User: How does a binder grip a site made largely of nonpolar side chains and exposed strand backbone, covering the former while finding hydrogen-bond partners for the latter? My target is a CNH domain-containing protein from Clupeocephala, and my design is an 85-residue minibinder.

Target: MALLCGRNRHVHLHPWGVLEGAEAAFDIKLTETKGCQALTTGVLRPGGPACLLAAVKRQVLCYEITRAKPHHRKLWEVQAPGVAQWLGMVRERLCVGYPSGFALLALQGESSPVSLVSPGDPSLAFLAQQPLDALHALEVGTTELLLCFSQLGIYVDPTGKRSRAQELMWPATPLACSTSRFVFVFEWLSC

Starting binder: MKLEVIKDGKTIEVEVKEGEKVEVNGVELTLEDDILYMLIYGAKNPSEKDIMPVRLEPGWEPILALYMKSKDRASPVILFKKRSN

Predicted starting complex, target first:
């Protein structure tokens, strides 16, 4: 179990069973995660280890998480194309959202990240002129992705070329996104 | 496509054509390709019951919810996609 804790927003690891008294207690602070802005978990390759991924500024830190001591091992880190605002698994690859962009990050041994906002597509050039916060990216069927920014959503193919002419418009900047079956994500209600 | 909008325990059948915007009882619906865009105006303390005021044909699933702040209410946008198989 991983939590963002304290004023410095470090990632902390706890055994799941501590709350039920089933496992020995531990609290491990991942000291390199100060100011963590986004957190996700996943298996980055078939048959690979379960990973914790933490974004700090332009860095994405990858840790293997194990039930055995020492419970974590830093595997690697990569630099994002911009200040990371969101992390997620998209098409079984690690995706980072940053101002006006999303990219599939290069794993260890890969040459470079793949931008999901192709610089060769002039219909996407407006994103560079007015930076938008990256909120979420998701698969739409098998051939498209929806890139959600603070003000609009854009459909792209897996090479980052715009796949539908019409963007989605939000009536205001979203405070939250959910791709779970539902909807109730925040208590925005002024408090 | 045809769908039902539920208000005050009553069901209203509505048809939404490709590219058409339809507004019924505080719900805005737009259909483009295989995506139904639904904006729900002014839900307070939204729950599944309060923000799913529609019944869709089988095969439509919610894929994304976005939550916009207004004074003391939320106005969620929900996207539905028709399952491809």
């Amino acid at each position: 179990m991983a939590l963002l804790c304290g004023r410095n927003r470090h990632v902390h690891l706890h055994p799941w069973g501590v709350l039920e008294g089933a496992e020995a207690a531990f609290d491990i602070k991942l000291t390199e995660t100060k100011g963590c802005q986004a957190l996700t978990t996943g298996v980055l390759r078939p048959g690979g280890p379960a990973c914790l991924l933490a974004a700090v500024k332009r860095q994405v830190l990858c840790y293997e998480i194990t039930r055995a001591k020492p419970h974590h091992r830093k595997l690697w880190e990569v630099q994002a194309p911009g200040v990371a605002q969101w992390l997620g698994m998209v098409r079984e690859r690690l995706c980072v959202g940053y101002p006006s962009g999303f990219a599939l990050l290069a794993l260890q041994g890969e040459s470079s990240p793949v931008s999901l906002v192709s610089p060769g597509d002039p219909s996407l050039a407006f994103l560079a002129q007015q930076p938008l916060d990256a909120l979420h990216a998701l698969e739409v069927g098998t051939t498209e992705l929806l890139l959600c920014f603070s003000q609009l959503g854009i459909y792209v193919d897996p090479t980052g070329k715009r796949s539908r002419a019409q963007e989605l418009m939000w009536p205001a900047t979203p405070l939250a996104c959910s791709t779970s079956r539902f909807v109730f994500v925040f208590e925005w209600l002024s408090c | 496509m045809k769908l039902e909008v539920i208000k005050d325990g009553k069901t209203i059948e509505v048809e939404v054509k490709e590219g058409e915007k339809v507004e019924v009882n505080g719900v805005e619906l737009t259909l483009e390709d295989d995506i139904l865009y639904m904006l729900i105006y002014g839900a307070k303390n939204p729950s599944e019951k309060d923000i799913m005021p529609v019944r869709l044909e089988p095969g439509w699933e919610p894929i994304l919810a976005l939550y916009m702040k207004s004074k003391d209410r939320a106005s969620p946008v929900i996207l539905f996609k028709k399952r491809s198989n």

Advisor: This design pairs a strand with the target's backbone between L175 and S178 and rests side chains on the surrounding surface. Every structure and binding outcome here comes from computation, not experiment. Each variant is compared with the parent, the best design so far.

User: Binder K81 lies against target V140. Does K81Q damage the interface?

Advisor: Yes, predicted binding suffers greatly, and no reliable pose emerges. Glutamine may be a poor substitute for lysine's long hydrocarbon stem, or the charge may matter.

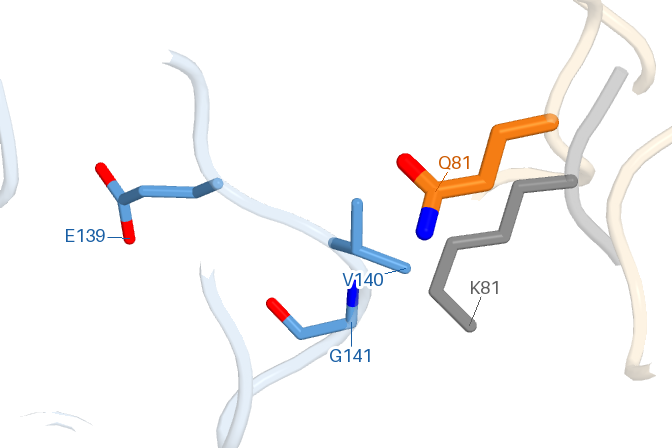
K81Q beside target E139, V140 and G141, with the old side chain gray, the new one orange and the target blue. The close-ups each come from a single predicted structure, whose polar contacts are dashed; only those that persist from model to model count as bonds in the text.

User: Binder L64, on the pairing strand, touches target L138. What does L64T do to binding?

Advisor: It sharply weakens predicted binding, leaving the binder's placement uncertain. Threonine is probably too small and polar for this greasy patch.

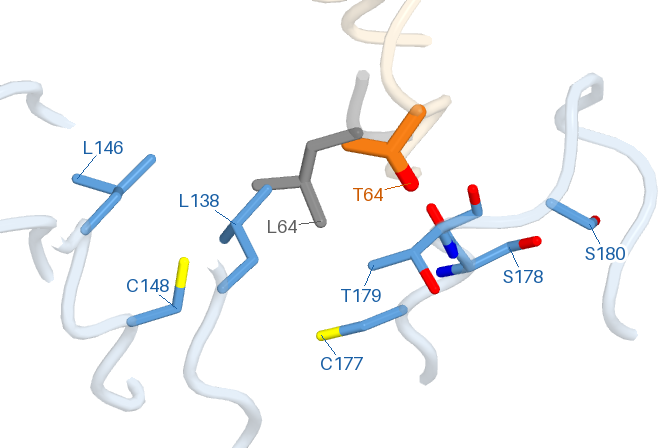
L64T overlaid on the parent's pose, near target L138, C148 and C177.

User: Binder A74 sits in a loop without lasting target contact. Is A74P enhancing, neutral or detrimental?

Advisor: Enhancing, in the prediction, so this becomes the parent. The pose shifts, though P74 makes no stable contact either. Proline may stiffen the loop, but contacts do not explain the gain.

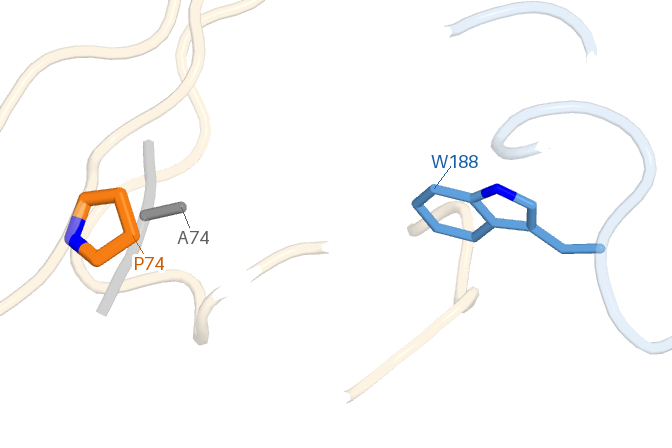
A74P with target W188.

User: Binder E32 rests on target Q166, and binder L64 on target L138. Where does E32D/L64I stand relative to the parent?

Advisor: Ahead in predicted binding, and both swaps carry forward. In a shifted pose, D32 makes a backbone hydrogen bond to target R164, while I64 touches target H136, L138 and T179. Binder I35 gains target V140 and binder L66 gains target C148, although binder D33 loses its salt bridge to target R164. Broader packing may outweigh that loss, but neither swap can be credited alone.

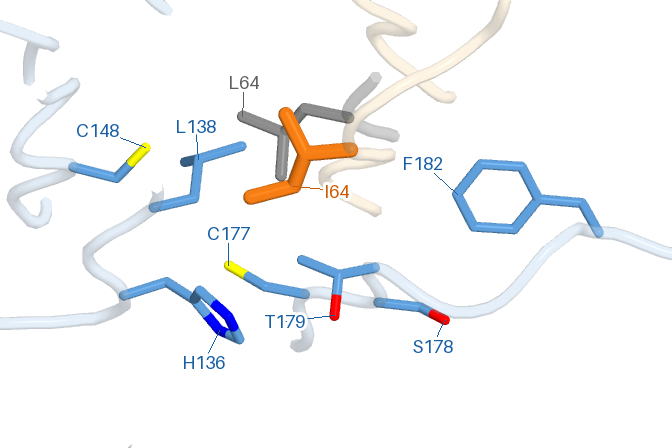
L64I, from E32D/L64I, among target H136, L138 and T179.

User: Binder R55 is a strand residue with no regular target partner. Explain what R55W does to binding.

Advisor: It severely impairs predicted binding, and no convincing complex forms. No lost contact accounts for this. Trading a charge for a bulky ring may disturb the binder itself or its approach.

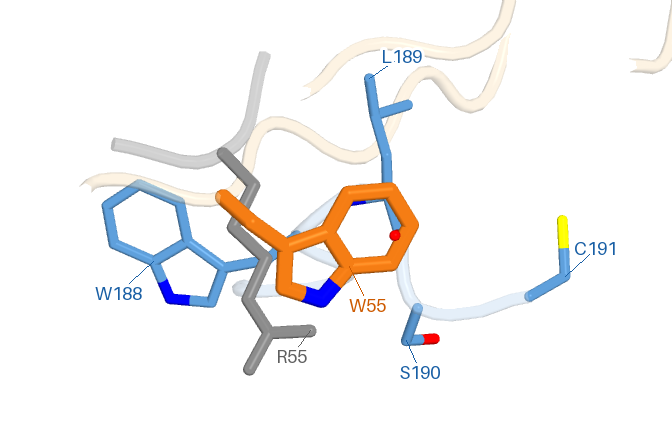
R55W overlaid on the parent's pose, near target W188 and L189.

User: Binder D33 now only grazes target R164, while binder M68 covers target P171, A172 and P174. Does the double loop swap D33T/M68S damage the interface?

Advisor: Yes, binding is expected to suffer badly, with no dependable pose. Losing methionine's cover over the prolines is a plausible cause, though D33T could contribute.

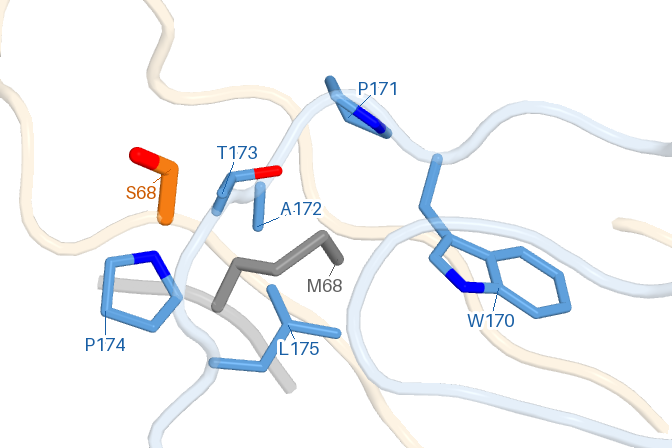
M68S, from D33T/M68S, beside target P171, A172 and P174.

User: Binder A43, in a loop, has no consistent contact with the target. What does A43P do?

Advisor: It strengthens predicted binding and joins the parent. P43 gains no partner, and binder K69 loses its contact with target L175, so the interface offers no explanation. Proline's restricted backbone may steady the fold.

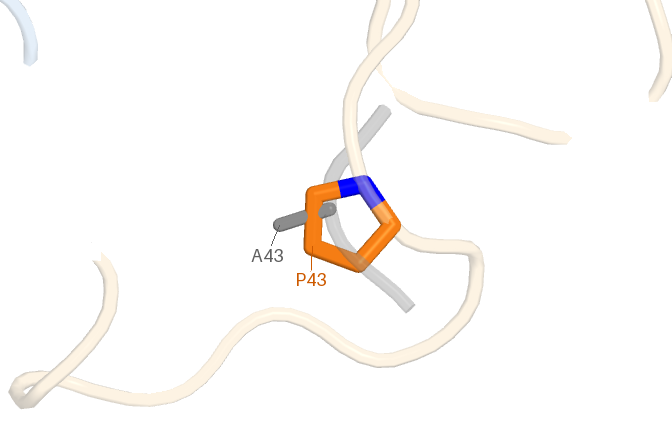
A43P, with no target residue close enough to draw.

User: Binder V54 lies on a strand and does not steadily engage the target. How would you classify V54I?

Advisor: Neutral for predicted affinity, so the parent keeps valine. Isoleucine finds no lasting contact either, which probably leaves its extra carbon little to contribute.

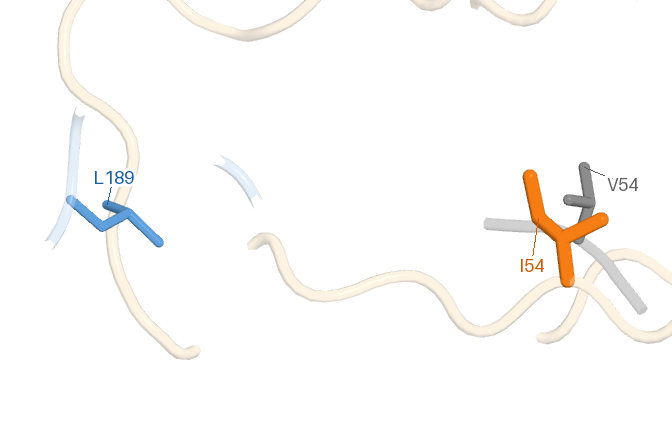
V54I with target L189.

User: Binder Y67 forms backbone-to-backbone hydrogen bonds with target L175 and A176, and leans on target A176 and V183. Where does Y67D stand?

Advisor: Far behind the parent in predicted binding, without a settled pose. Aspartate keeps the backbone groups, but it lacks the ring and is a poor strand former, so both packing and pairing may suffer.

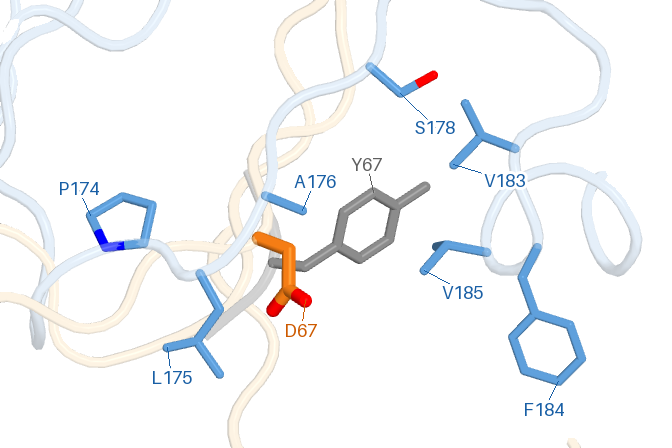
Y67D overlaid on the parent's pose, near target L175, A176 and V183.

User: Binder V77, on a strand, meets target W170. Explain what V77F does.

Advisor: It greatly impairs modelled binding. F77 reaches target L168, W170 and P171, but the pose moves. Binder Y37 trades its hydrogen bond to the target's M169 backbone for one to target Y155 and touches target L168, while binder I63 picks up target V140. Binder D32 loses its bond to target R164, and binder I35 leaves target Y155. The larger ring seems to push the binder into a poorer arrangement despite the new contacts.

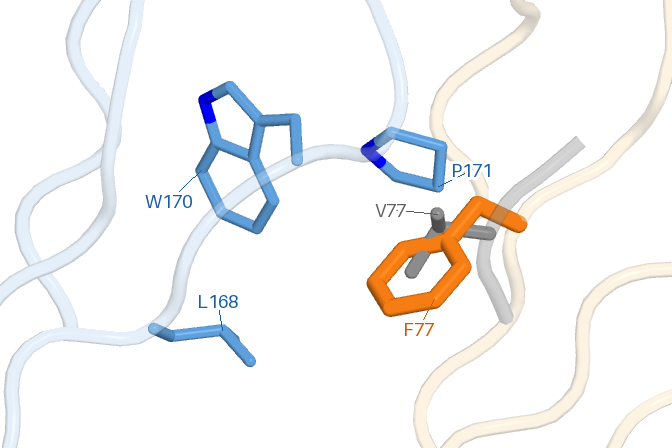
V77F beside target L168, W170 and P171.

User: Binder I64 contacts target H136, L138 and T179. Does I64V damage the interface?

Advisor: Yes, predicted binding suffers. Valine retains only target L138, suggesting that a side chain one carbon smaller underfills this spot.

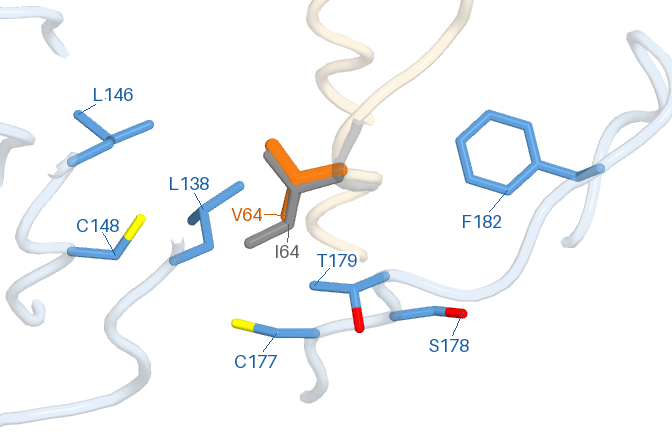
I64V near target L138, C148 and T179.

User: Starting from those same I64 contacts, what does going back to leucine with I64L do?

Advisor: Nothing notable; predicted binding holds, and the parent keeps isoleucine. L64 touches target L138 and C177. Binder I40 gains target W188 and binder A65 gains target F184, while binder L66 loses target C148. Nonpolar bulk apparently matters more than branching here.

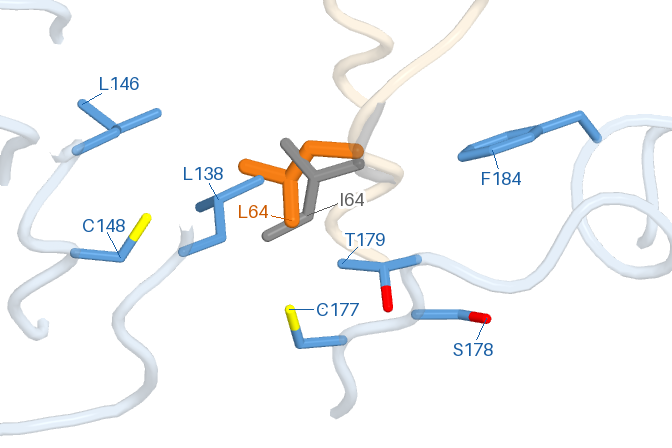
I64L near target L138, C177 and F184.

User: Binder M52, in a loop, just brushes target V185, and binder I64 still meets target H136, L138 and T179. How would you classify M52I/I64L?

Advisor: Neutral in the prediction, so neither swap is kept. I52 has no stable partner, and L64 touches only target L138. As the pose shifts, binder P62 meets target R181 and binder Y67 meets target C177, while binder L66 again leaves target C148. Methionine's glancing contact appears dispensable.

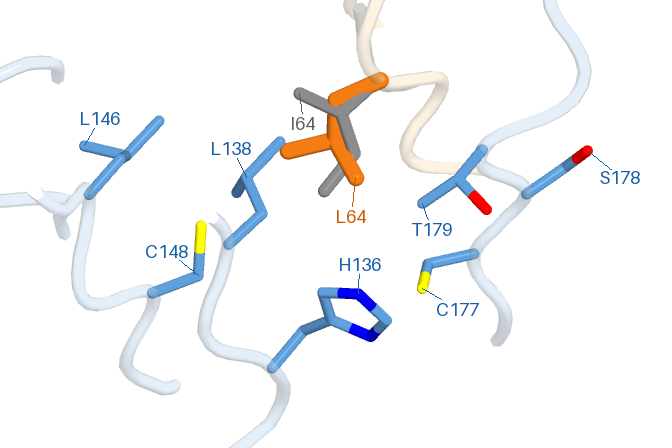
I64L, from M52I/I64L, near target H136, L138 and T179.

User: Binder Y67 pairs with the target strand and lies against target A176 and V183. Where does Y67S stand?

Advisor: Far behind the parent in computed binding, with no trustworthy placement. Since uncharged serine also fares badly, losing the ring is a likelier shared cause than aspartate's charge.

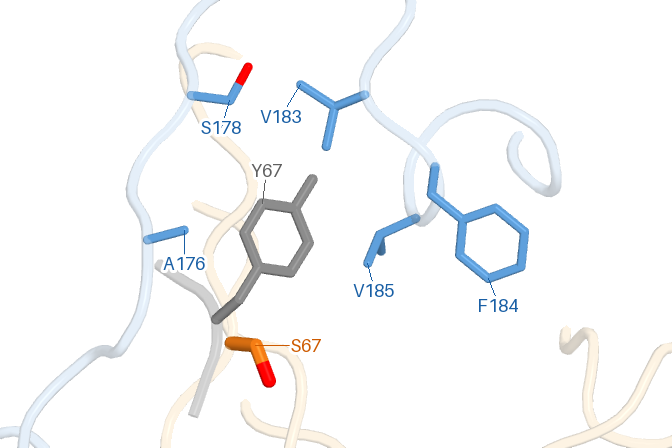
Y67S overlaid on the parent's pose, near target A176 and V183.

User: In this parent, binder M68 spans target W170, P171, A172 and P174. Explain what M68N does.

Advisor: It strongly impairs predicted binding, and no clear pose remains. Short, polar asparagine probably cannot cover these rings as flexible, nonpolar methionine does. The same reasoning fits the earlier variant containing M68S.

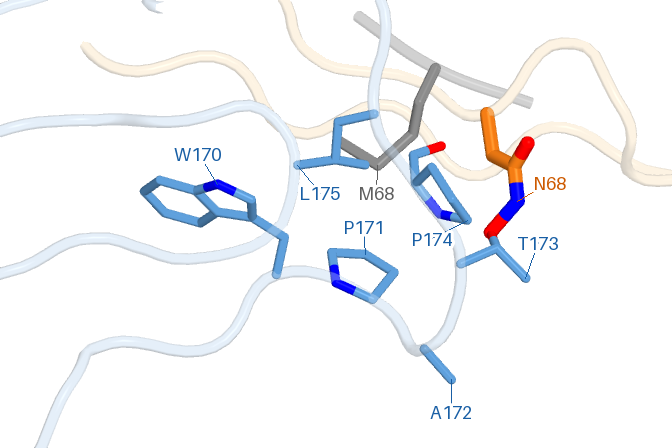
M68N beside target W170, P171, A172 and P174.

User: Binder I63, on the pairing strand, sits against target L138. Does I63S damage the interface?

Advisor: Yes, predicted binding suffers heavily, and the binder has no well-defined position. Serine likely removes nonpolar cover from target L138 and may also loosen the strand.

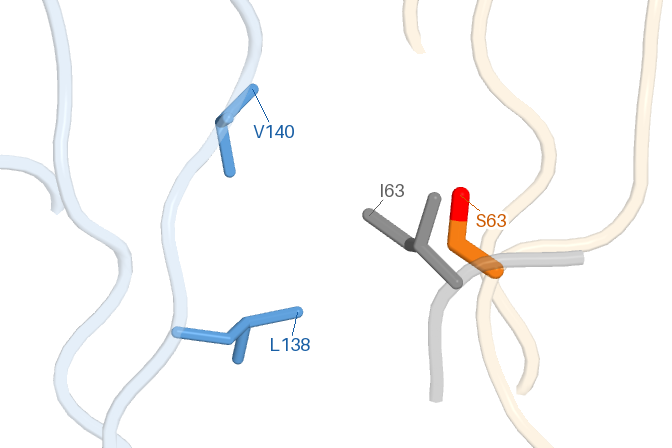
I63S overlaid on the parent's pose, near target L138 and V140.

User: Which design is best overall?

Advisor: The one carrying E32D/A43P/L64I/A74P. It is predicted to bind far better than the start, with a confidently modelled interface.

Final binder: MKLEVIKDGKTIEVEVKEGEKVEVNGVELTLDDDILYMLIYGPKNPSEKDIMPVRLEPGWEPIIALYMKSKDRPSPVILFKKRSN

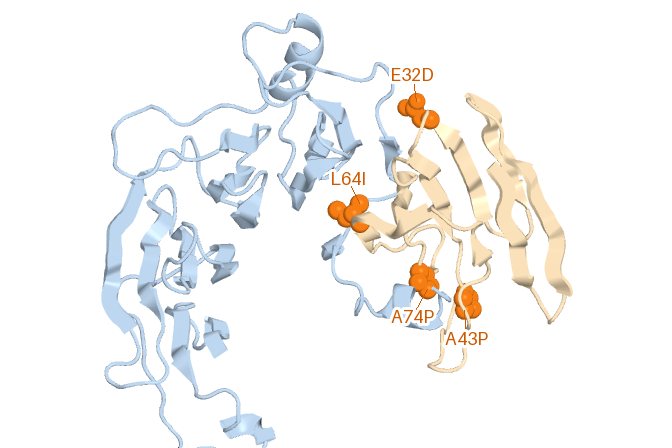
The final complex, with the target pale blue, the binder pale orange and the E32D/A43P/L64I/A74P side chains as orange spheres.

User: What does this target want from a binder?

Advisor: The predictions favor a paired strand surrounded by well-fitted nonpolar side chains. Binder A65 and Y67 bond to the target backbone at S178, L175 and A176. Around target L138, the preferred binder residues are isoleucine at 63 and isoleucine or leucine at 64. The binder also does best with tyrosine at 67, methionine at 68 over the target's proline-containing loop, compact valine at 77 against target W170, and lysine at 81 beside target V140.

Binder L66 adds packing, binder Y37 bonds to the target's M169 backbone, and binder D34 forms a salt bridge with target R164, though no swap tests these. Prolines at binder loop positions 43 and 74 appear to help indirectly.

The predictions argue against small or polar replacements at binder 63, 64, 67 and 68, glutamine at 81, and bulky aromatics at 55 or 77.